# A nanobody against a DUF2283 protein

The site on this DUF2283 domain-containing protein from Candidatus Methanofastidiosa poses a mixed chemical problem. Leucines and phenylalanines lie among acidic and basic side chains, so a binder has to cover greasy surface while finding partners for the charges and backbone groups it buries.

Target sequence: MDLLGGKLEASDKKLISYDSDCDILFVHSGYGSDEKFKGNFDVGDIVLDVSNKGKVRGIEVMNASEYLELNTDILNHLTDFEFQVNQHKNRIGITLVLIADQIKKEKDIIVPLAMALS

Starting nanobody (VHH): EVQLVESGGGLVQAGESLRLSCAASGSLRGFGVVGWYRQPPGKQREGVAAINRLGEIEYAESVKGRFAISKANAKNTVYLQMNSLRPEDTAVYYCKVSTVDDEYWGQGTQVTVSS

Folding the sequences together gives this model.
Amino acid sequence: MDLLGGKLEASDKKLISYDSDCDILFVHSGYGSDEKFKGNFDVGDIVLDVSNKGKVRGIEVMNASEYLELNTDILNHLTDFEFQVNQHKNRIGITLVLIADQIKKEKDIIVPLAMALS
Amino acid sequence: EVQLVESGGGLVQAGESLRLSCAASGSLRGFGVVGWYRQPPGKQREGVAAINRLGEIEYAESVKGRFAISKANAKNTVYLQMNSLRPEDTAVYYCKVSTVDDEYWGQGTQVTVSS
């Protein structure tokens, strides 16, 4: 039996995408070696994609212009990103760097882990 | 736990088109891969098309160029557009979503293509 979609769970492709109609920013760093999608945390305006090795690989920001305090002109012209994750006992801190040509914007995102999702 | 409901199957003539839909009871964002499988009469279930959260797509060789998978994130729905249908496309078509630990299947929708 062909295991269709198996390599899609372990994509190593980097993605940045802004949906201006919905005001949603999605960034994904891709997966590393022996790493694949496990699940996500959906907390408020933030969705984090987590790998089977416990790493945050994707960040979806809803209401992105308001949440990140960036105008939609900048969000529509993003070309690259970087992020670093600092995990604590009851929260995840993320430093997100968004790049529009020669402009860099650094934003901090705090995701409480104590907020149970239902 | 998520519920998946397929629709859009039926009886069509060879060369015609059908569009299948799979509506999820919850967010499809929780799954790394969403896809379509089919079970032809007397054969094993086989993969047809799959799409991940990054929008990357994989098709079975037998359907490339004729079938197109897509999803509407806001509607928690994945679609399969089936064009230029052939009698060998006759099967029960299933929607599937998966994570590392879990997979969920719909109940299936029958597609029958007569010559």

All structures and rankings here are computed, and none has been tested by experiment. Numbering runs sequentially along each chain, without an antibody scheme. Edits are always in the binder, and the starting design serves as the first lead.

## Across the three CDRs

The first candidate makes two CDR2 edits, L to Y at position 54 and I to F at position 57. L54 packs against target K13, L15 and H28, while I57 only grazes target L8. The candidate ranks far lower and yields no reliable pose. Larger rings may crowd this surface, though either edit could be responsible.

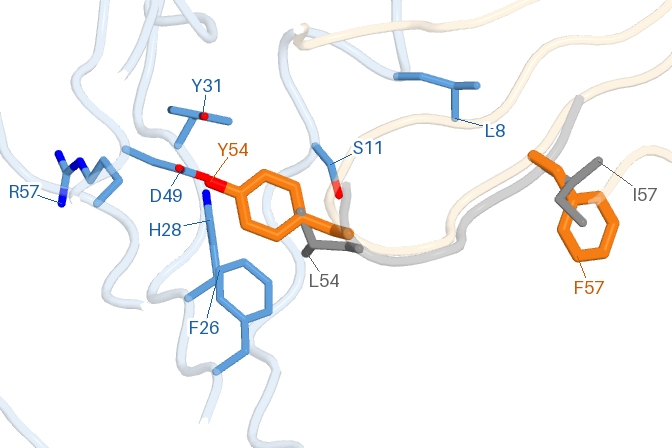
L to Y at position 54 and I to F at position 57, laid onto the earlier pose near target L8, F26 and H28, with old side chains gray, new ones orange and target residues blue. These views use one predicted model apiece and draw its polar contacts as dashes; a bond that most other predictions lack is treated as absent in the text.

Next come F to W at position 31, which brushes target F37, and V to T at position 100, which rests on target K36 and K38. Predicted affinity decreases. W31 adds no contact, while T100 hydrogen-bonds to the target F37 backbone but stops packing on K38. The polar bond may not repay the lost packing.

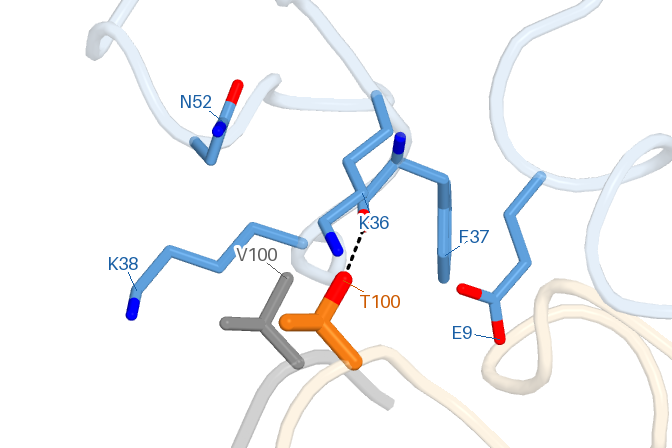
V to T at position 100, beside target K36, F37 and K38.

G to Y at position 32 is paired with T to S at position 99. The old residues lightly touch target F37 and K38, respectively. This candidate ranks much worse, without a dependable model of the complex. Tyrosine may not fit where glycine sits, but the contacts cannot establish that.

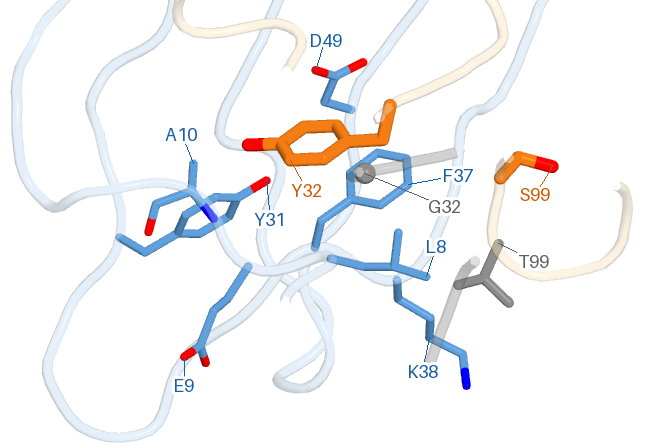
G to Y at position 32 and T to S at position 99, near target E9, F37 and K38.

In CDR2, the edits are A to T at position 50 and N to R at position 52. A50 skims target L4, G5 and L8, and N52 both packs on L8 and hydrogen-bonds to its backbone. Predicted affinity decreases sharply, and no convincing pose emerges. Arginine is probably too long to reproduce asparagine's close backbone bond.

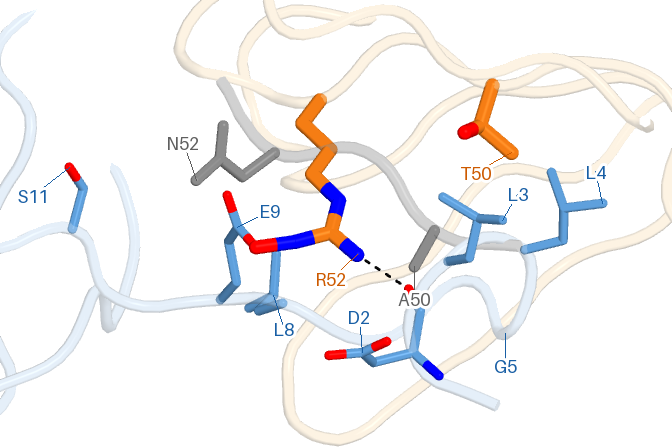
A to T at position 50 and N to R at position 52, near target L4, G5 and L8.

## CDR3 and its neighbours

This candidate carries T to N at position 99 and V to F at position 100. T99 has only glancing contact with target K38, and V100 packs on target K36 and K38. It ranks higher and becomes the current lead. N99 packs on target G39 and hydrogen-bonds to the N40 backbone. F100 makes a backbone-to-backbone bond with target K38 and lies along K38 through F41. Together they seem to fasten CDR3 to this strand. Meanwhile, the backbone bond to target N40 passes from binder R29 to G30.

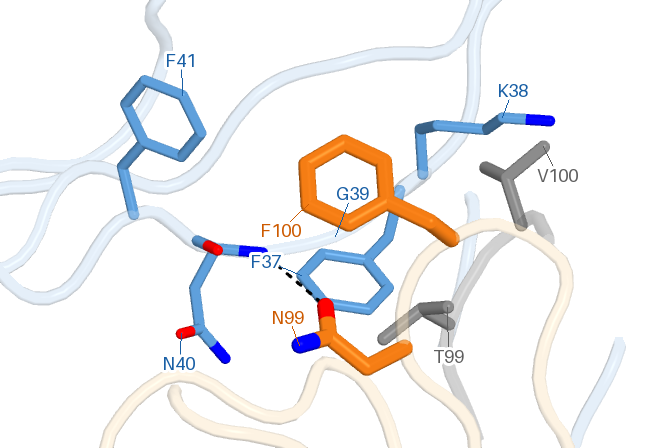
T to N at position 99 and V to F at position 100 along target K38 to F41, with the old binder laid onto the new pose.

F to A at position 31 comes with D to Y at position 101. F31 grazes target F37 and N40, and D101 forms a salt bridge with target K38. The pair ranks far lower, leaving the pose uncertain. Losing the charge pair is a plausible cause, although removing the phenylalanine could also unsettle CDR1.

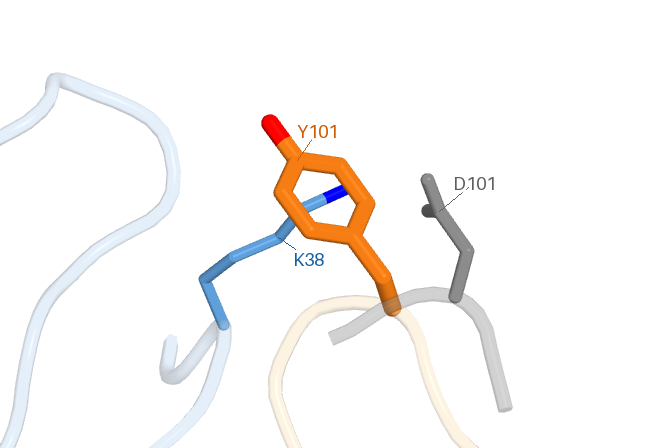
D to Y at position 101, laid onto the earlier pose beside target K38.

The next edits are V to P at position 33 and S to R at position 98. V33 lies against target L8 and E9, while S98 just reaches target E9 and F37. Predicted affinity increases, and both edits join the current lead. P33 still packs on E9. R98 forms a salt bridge with E9 and hydrogen-bonds to the target backbone at F37 and K38. Binder K96 also pairs with target D2, while binder R53 lets go of target D49. Arginine's reach and charge probably suit this acidic spot, though proline may contribute by stiffening CDR1.

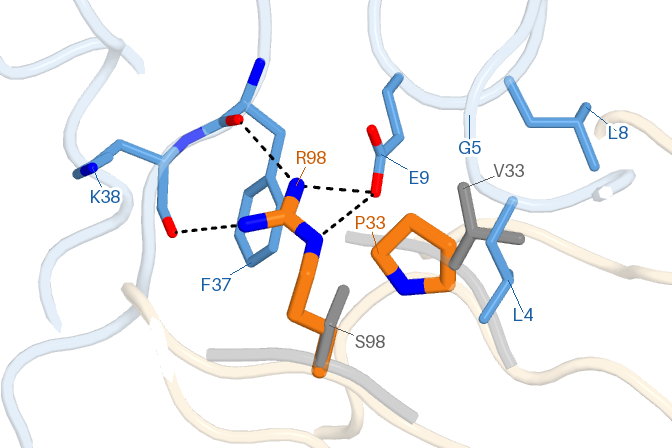
V to P at position 33 and S to R at position 98, near target E9, F37 and K38.

N to M at position 52 and N to V at position 99 replace residues that hydrogen-bond to the target backbone, at L8 and N40 respectively. The result ranks far worse, with no trustworthy pose. Neither new side chain can donate a hydrogen bond, which may explain the drop.

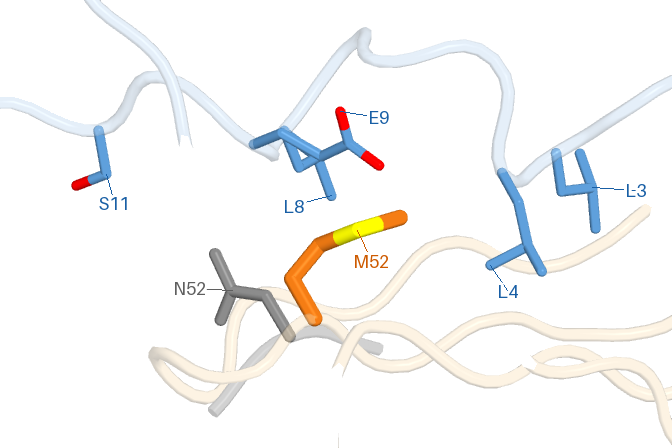
N to M at position 52, near target L8, E9 and S11.

## Around CDR1

Here the edits are S to A at position 27, which brushes target D42, and P to L at position 33, which packs on target E9. The ranking is essentially unchanged, and the current lead stays. A27 has no steady contact, while L33 covers target L4, L8, E9 and F37. Binder R53 regains target D49, but binder R98 loses its bonds to the F37 and K38 backbone, so gains and losses may cancel.

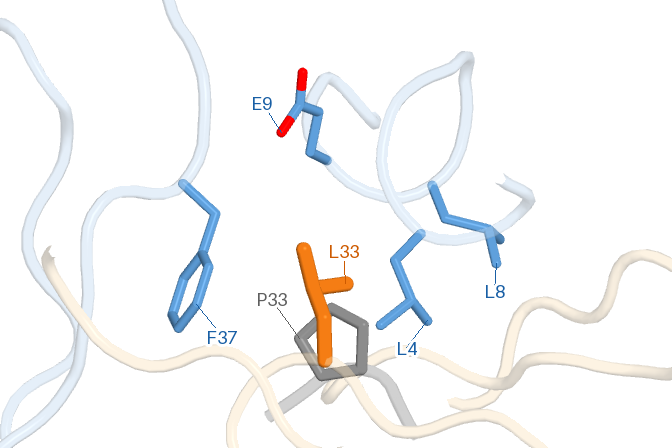
P to L at position 33, among target L4, L8, E9 and F37.

S to H at position 27 accompanies G to L at position 32. S27 sits at the edge of target D42, and G32 at the edge of target F37 and N40. Predicted affinity holds about level, so neither edit is kept. Both new side chains pack on those neighbours, and binder F31 gains contacts with target H28 and N40. Binder R98 again loses the same backbone bonds, perhaps offsetting this. Position 32 evidently has room for more than glycine.

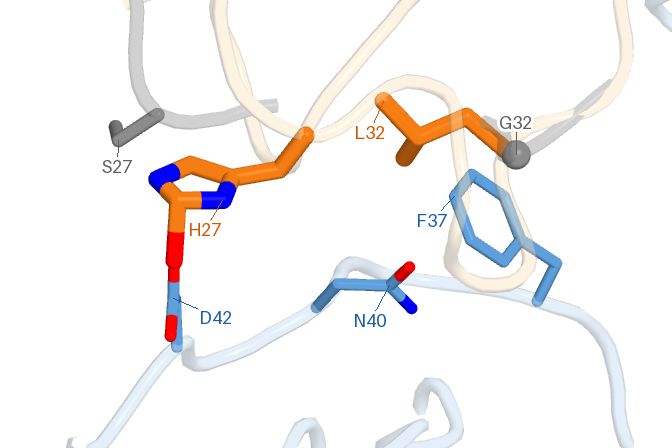
S to H at position 27 and G to L at position 32, beside target F37, N40 and D42.

Another candidate combines G to D at position 32 with F to W at position 100. G32 grazes target F37 and N40, and F100 lines the target strand from K38 to F41. It ranks much lower. Yet W100 keeps the strand contacts, reaches target V50 and bonds to the N40 backbone, so contacts alone explain little. D32 packs on target F37, and burying a charge against that ring may be costly.

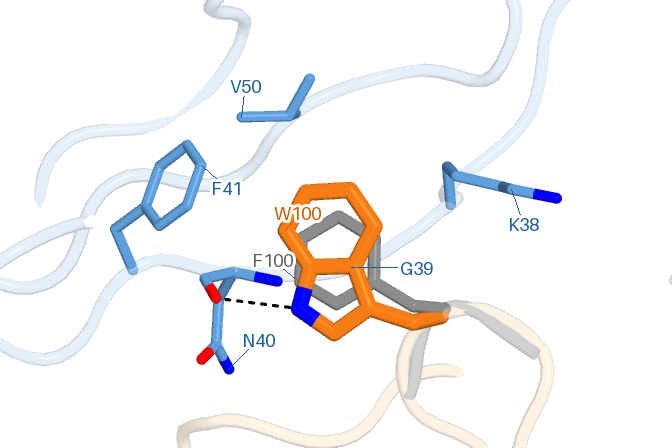
F to W at position 100, against target K38 to F41 and V50.

G to A at position 35 and I to V at position 57 alter residues that lightly touch target L4 and L8, respectively. The candidate ranks about the same and is not carried forward. A35 packs on L4, V57 remains peripheral, and binder K96 loses its salt bridge to target D2. These small changes in size appear to be tolerated.

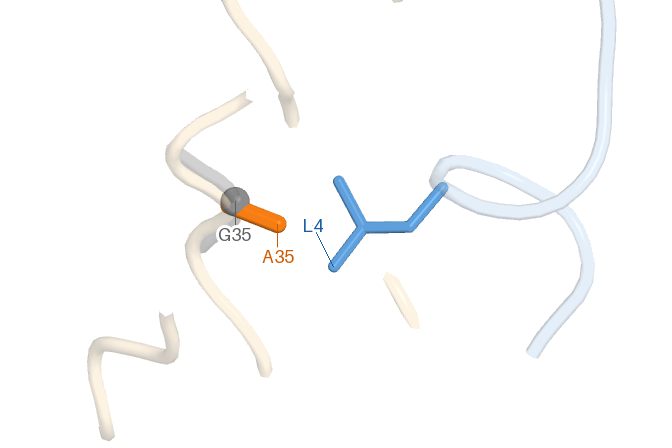
G to A at position 35, beside target L4.

Next are G to K at position 30, which just touches target E60, and E to P at position 58, which packs on target L8. Predicted affinity decreases. K30 forms a salt bridge with target D42 and a backbone bond to N40, and P58 packs on target L4 and L8. These contacts do not explain the decline, though proline might strain the binder's own strand.

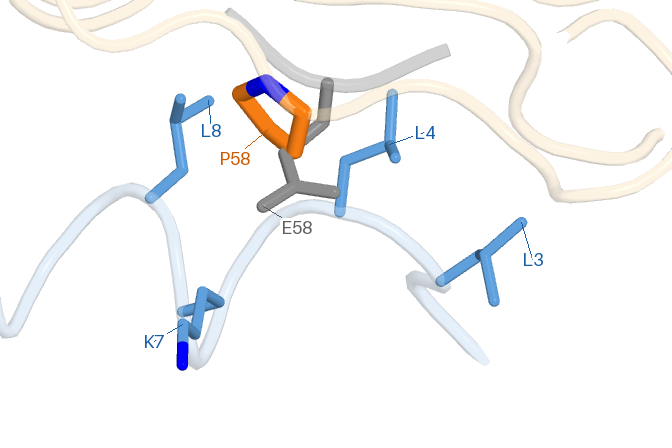
E to P at position 58, near target L4 and L8.

G to S at position 30 is combined with K to S at position 96. G30 barely reaches target E60, while K96 pairs with target D2 and packs on L4. This candidate ranks better and takes over as the current lead. S30 hydrogen-bonds to target E60, packs on V47 and bonds through its backbone to N40. S96 only grazes target L4. Binder R29 gains a backbone bond to target D42 and binder F100 reaches target V50, although binder R98 gives up its bonds to the F37 and K38 backbone. A small hydroxyl may seat CDR1 well, but the two edits' effects cannot be separated.

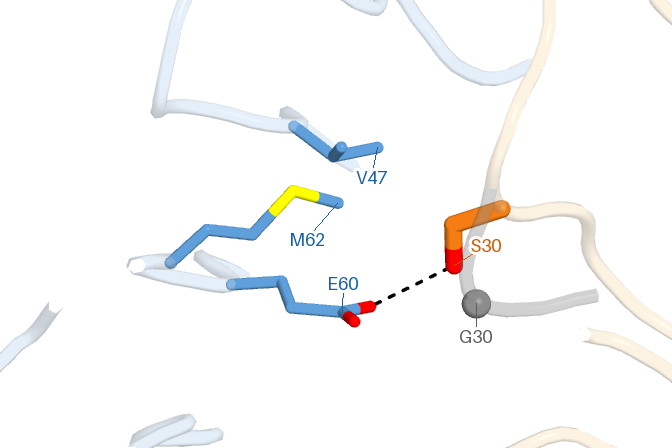
G to S at position 30, near target V47, E60 and M62.

## The target's strands and N-terminal leucines

The edits here are L to F at position 54 and F to V at position 100. L54 packs on target K13, L15, F26 and H28 and bonds to K13 through its backbone. F100 covers target K38, G39, N40 and V50. Predicted affinity decreases steeply. F54 picks up target S11 but loses F26 and the K13 bond. V100 keeps its backbone bond yet packs only on K38, and binder R29 loses target D42 and G44. Poorer fit at both positions probably contributes.

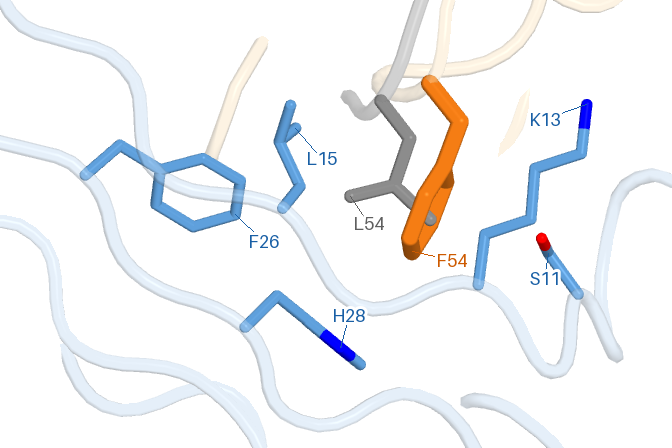
L to F at position 54, among target K13, L15, F26 and H28.

S to H at position 96 and V to H at position 97 change residues that both skim target L4. The pair ranks lower. Neither histidine makes steady contact. Binder F31 gains packing, but binder R29 loses its bonds to target D42 and G44, and binder S30 leaves target V47. The histidines may act indirectly by shifting CDR1.

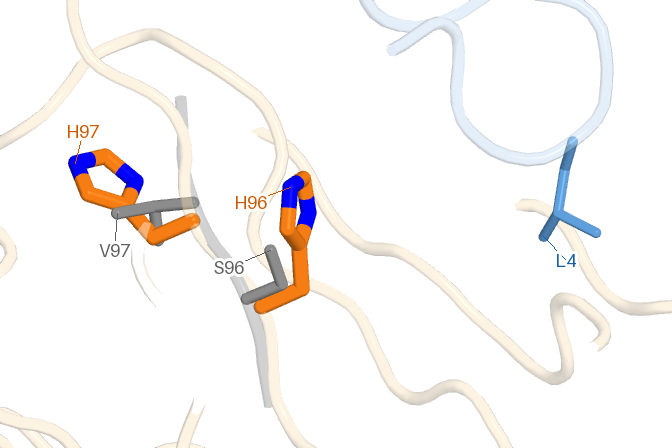
S to H at position 96 and V to H at position 97, near target L4.

N to D at position 52 is tried with F to V at position 100. N52 bonds to the target L8 backbone, and F100 spans target K38 to N40 and V50. The candidate ranks far worse and has no credible pose. Aspartate lacks asparagine's hydrogen-bond donor and valine covers less surface, so either could be at fault.

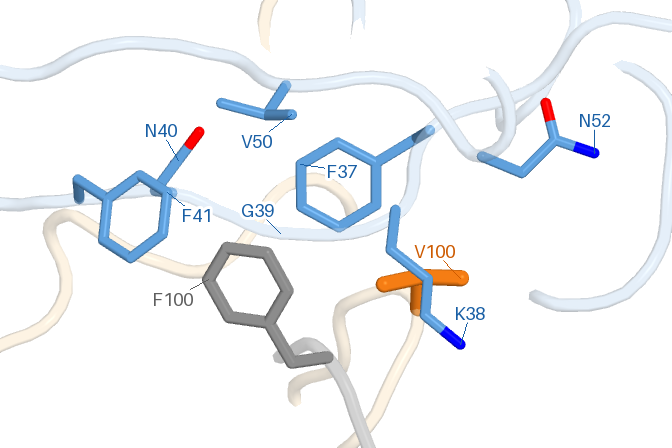
F to V at position 100, beside target K38 to F41 and V50.

G to L at position 35 comes with N to I at position 99. G35 grazes target L4, while N99 packs on target G39 and bonds to the N40 backbone. Predicted affinity decreases greatly. L35 finds no stable contact, I99 only brushes target K38, and binder R29 and S30 lose contacts too. As with valine earlier, a nonpolar residue at 99 likely weakens the modelled hold on the strand.

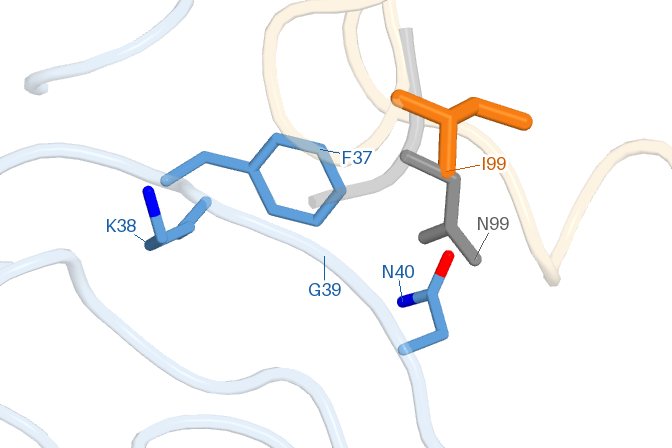
N to I at position 99, near target K38, G39 and N40.

G to D at position 35 is paired with E to L at position 56. G35 lies just beside target L4, and E56 hydrogen-bonds to target S11 and packs on K13. This candidate ranks worse. D35 skims target L3 and L4, and L56 makes only faint contact with target L8 and S11. The likely costs are a charge placed beside leucines and a lost hydrogen bond.

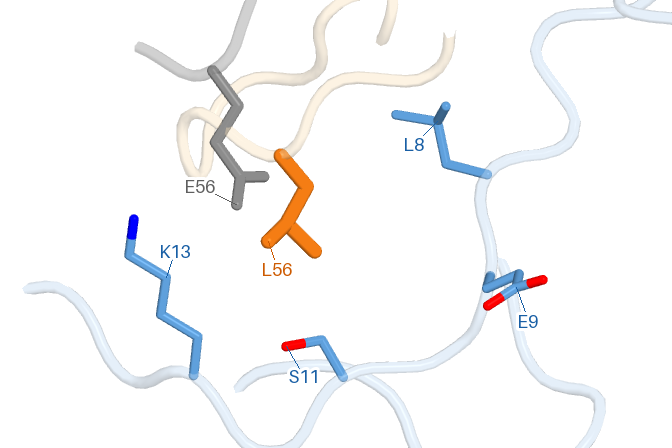
E to L at position 56, near target L8, S11 and K13.

## What this target wants from a binder

The best design overall keeps S30, P33, S96, R98, N99 and F100. It ranks far higher than the start, and its interface is predicted with confidence.

Final sequence: EVQLVESGGGLVQAGESLRLSCAASGSLRSFGPVGWYRQPPGKQREGVAAINRLGEIEYAESVKGRFAISKANAKNTVYLQMNSLRPEDTAVYYCSVRNFDDEYWGQGTQVTVSS

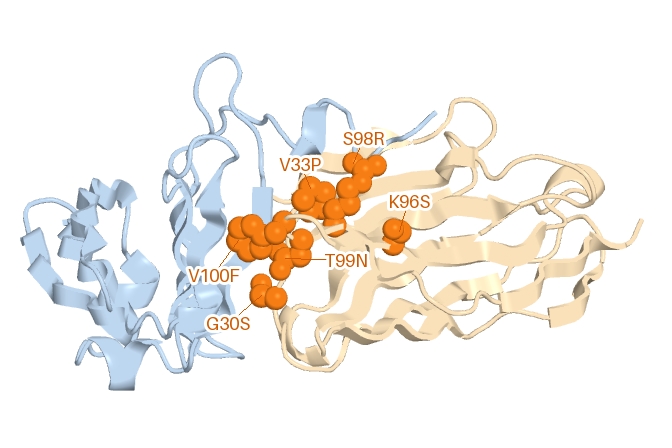
The whole final complex, with the target pale blue, the binder pale orange and side chains that differ from the start as orange spheres.

Because edits come in pairs, preferences at single positions are inferences. Along the target strand from K38 to N40, the predictions favor a hydrogen-bonding amide at binder position 99, a phenylalanine at 100 that reaches target V50, and an acid at 101 facing K38. Near the target's N-terminus they favor arginine at 98, which in the final model pairs with target D2 and E9, and asparagine at 52 for the L8 backbone. Binder P33 and framework Y37 add packing there.

Elsewhere, the favored design sets binder R29 against target D42, and both the small, polar S30 and R53 against target E60. It has leucine at 54 for the patch around target L15 and F26, and glutamate at 56 for target S11.

The predictions argue against replacing N52, nonpolar residues at 99, aromatic rings at 54, returning to valine at 100, and bulk or charge at 35. They also give little reason to add contacts for their own sake, since several candidates that gain packing rank no higher.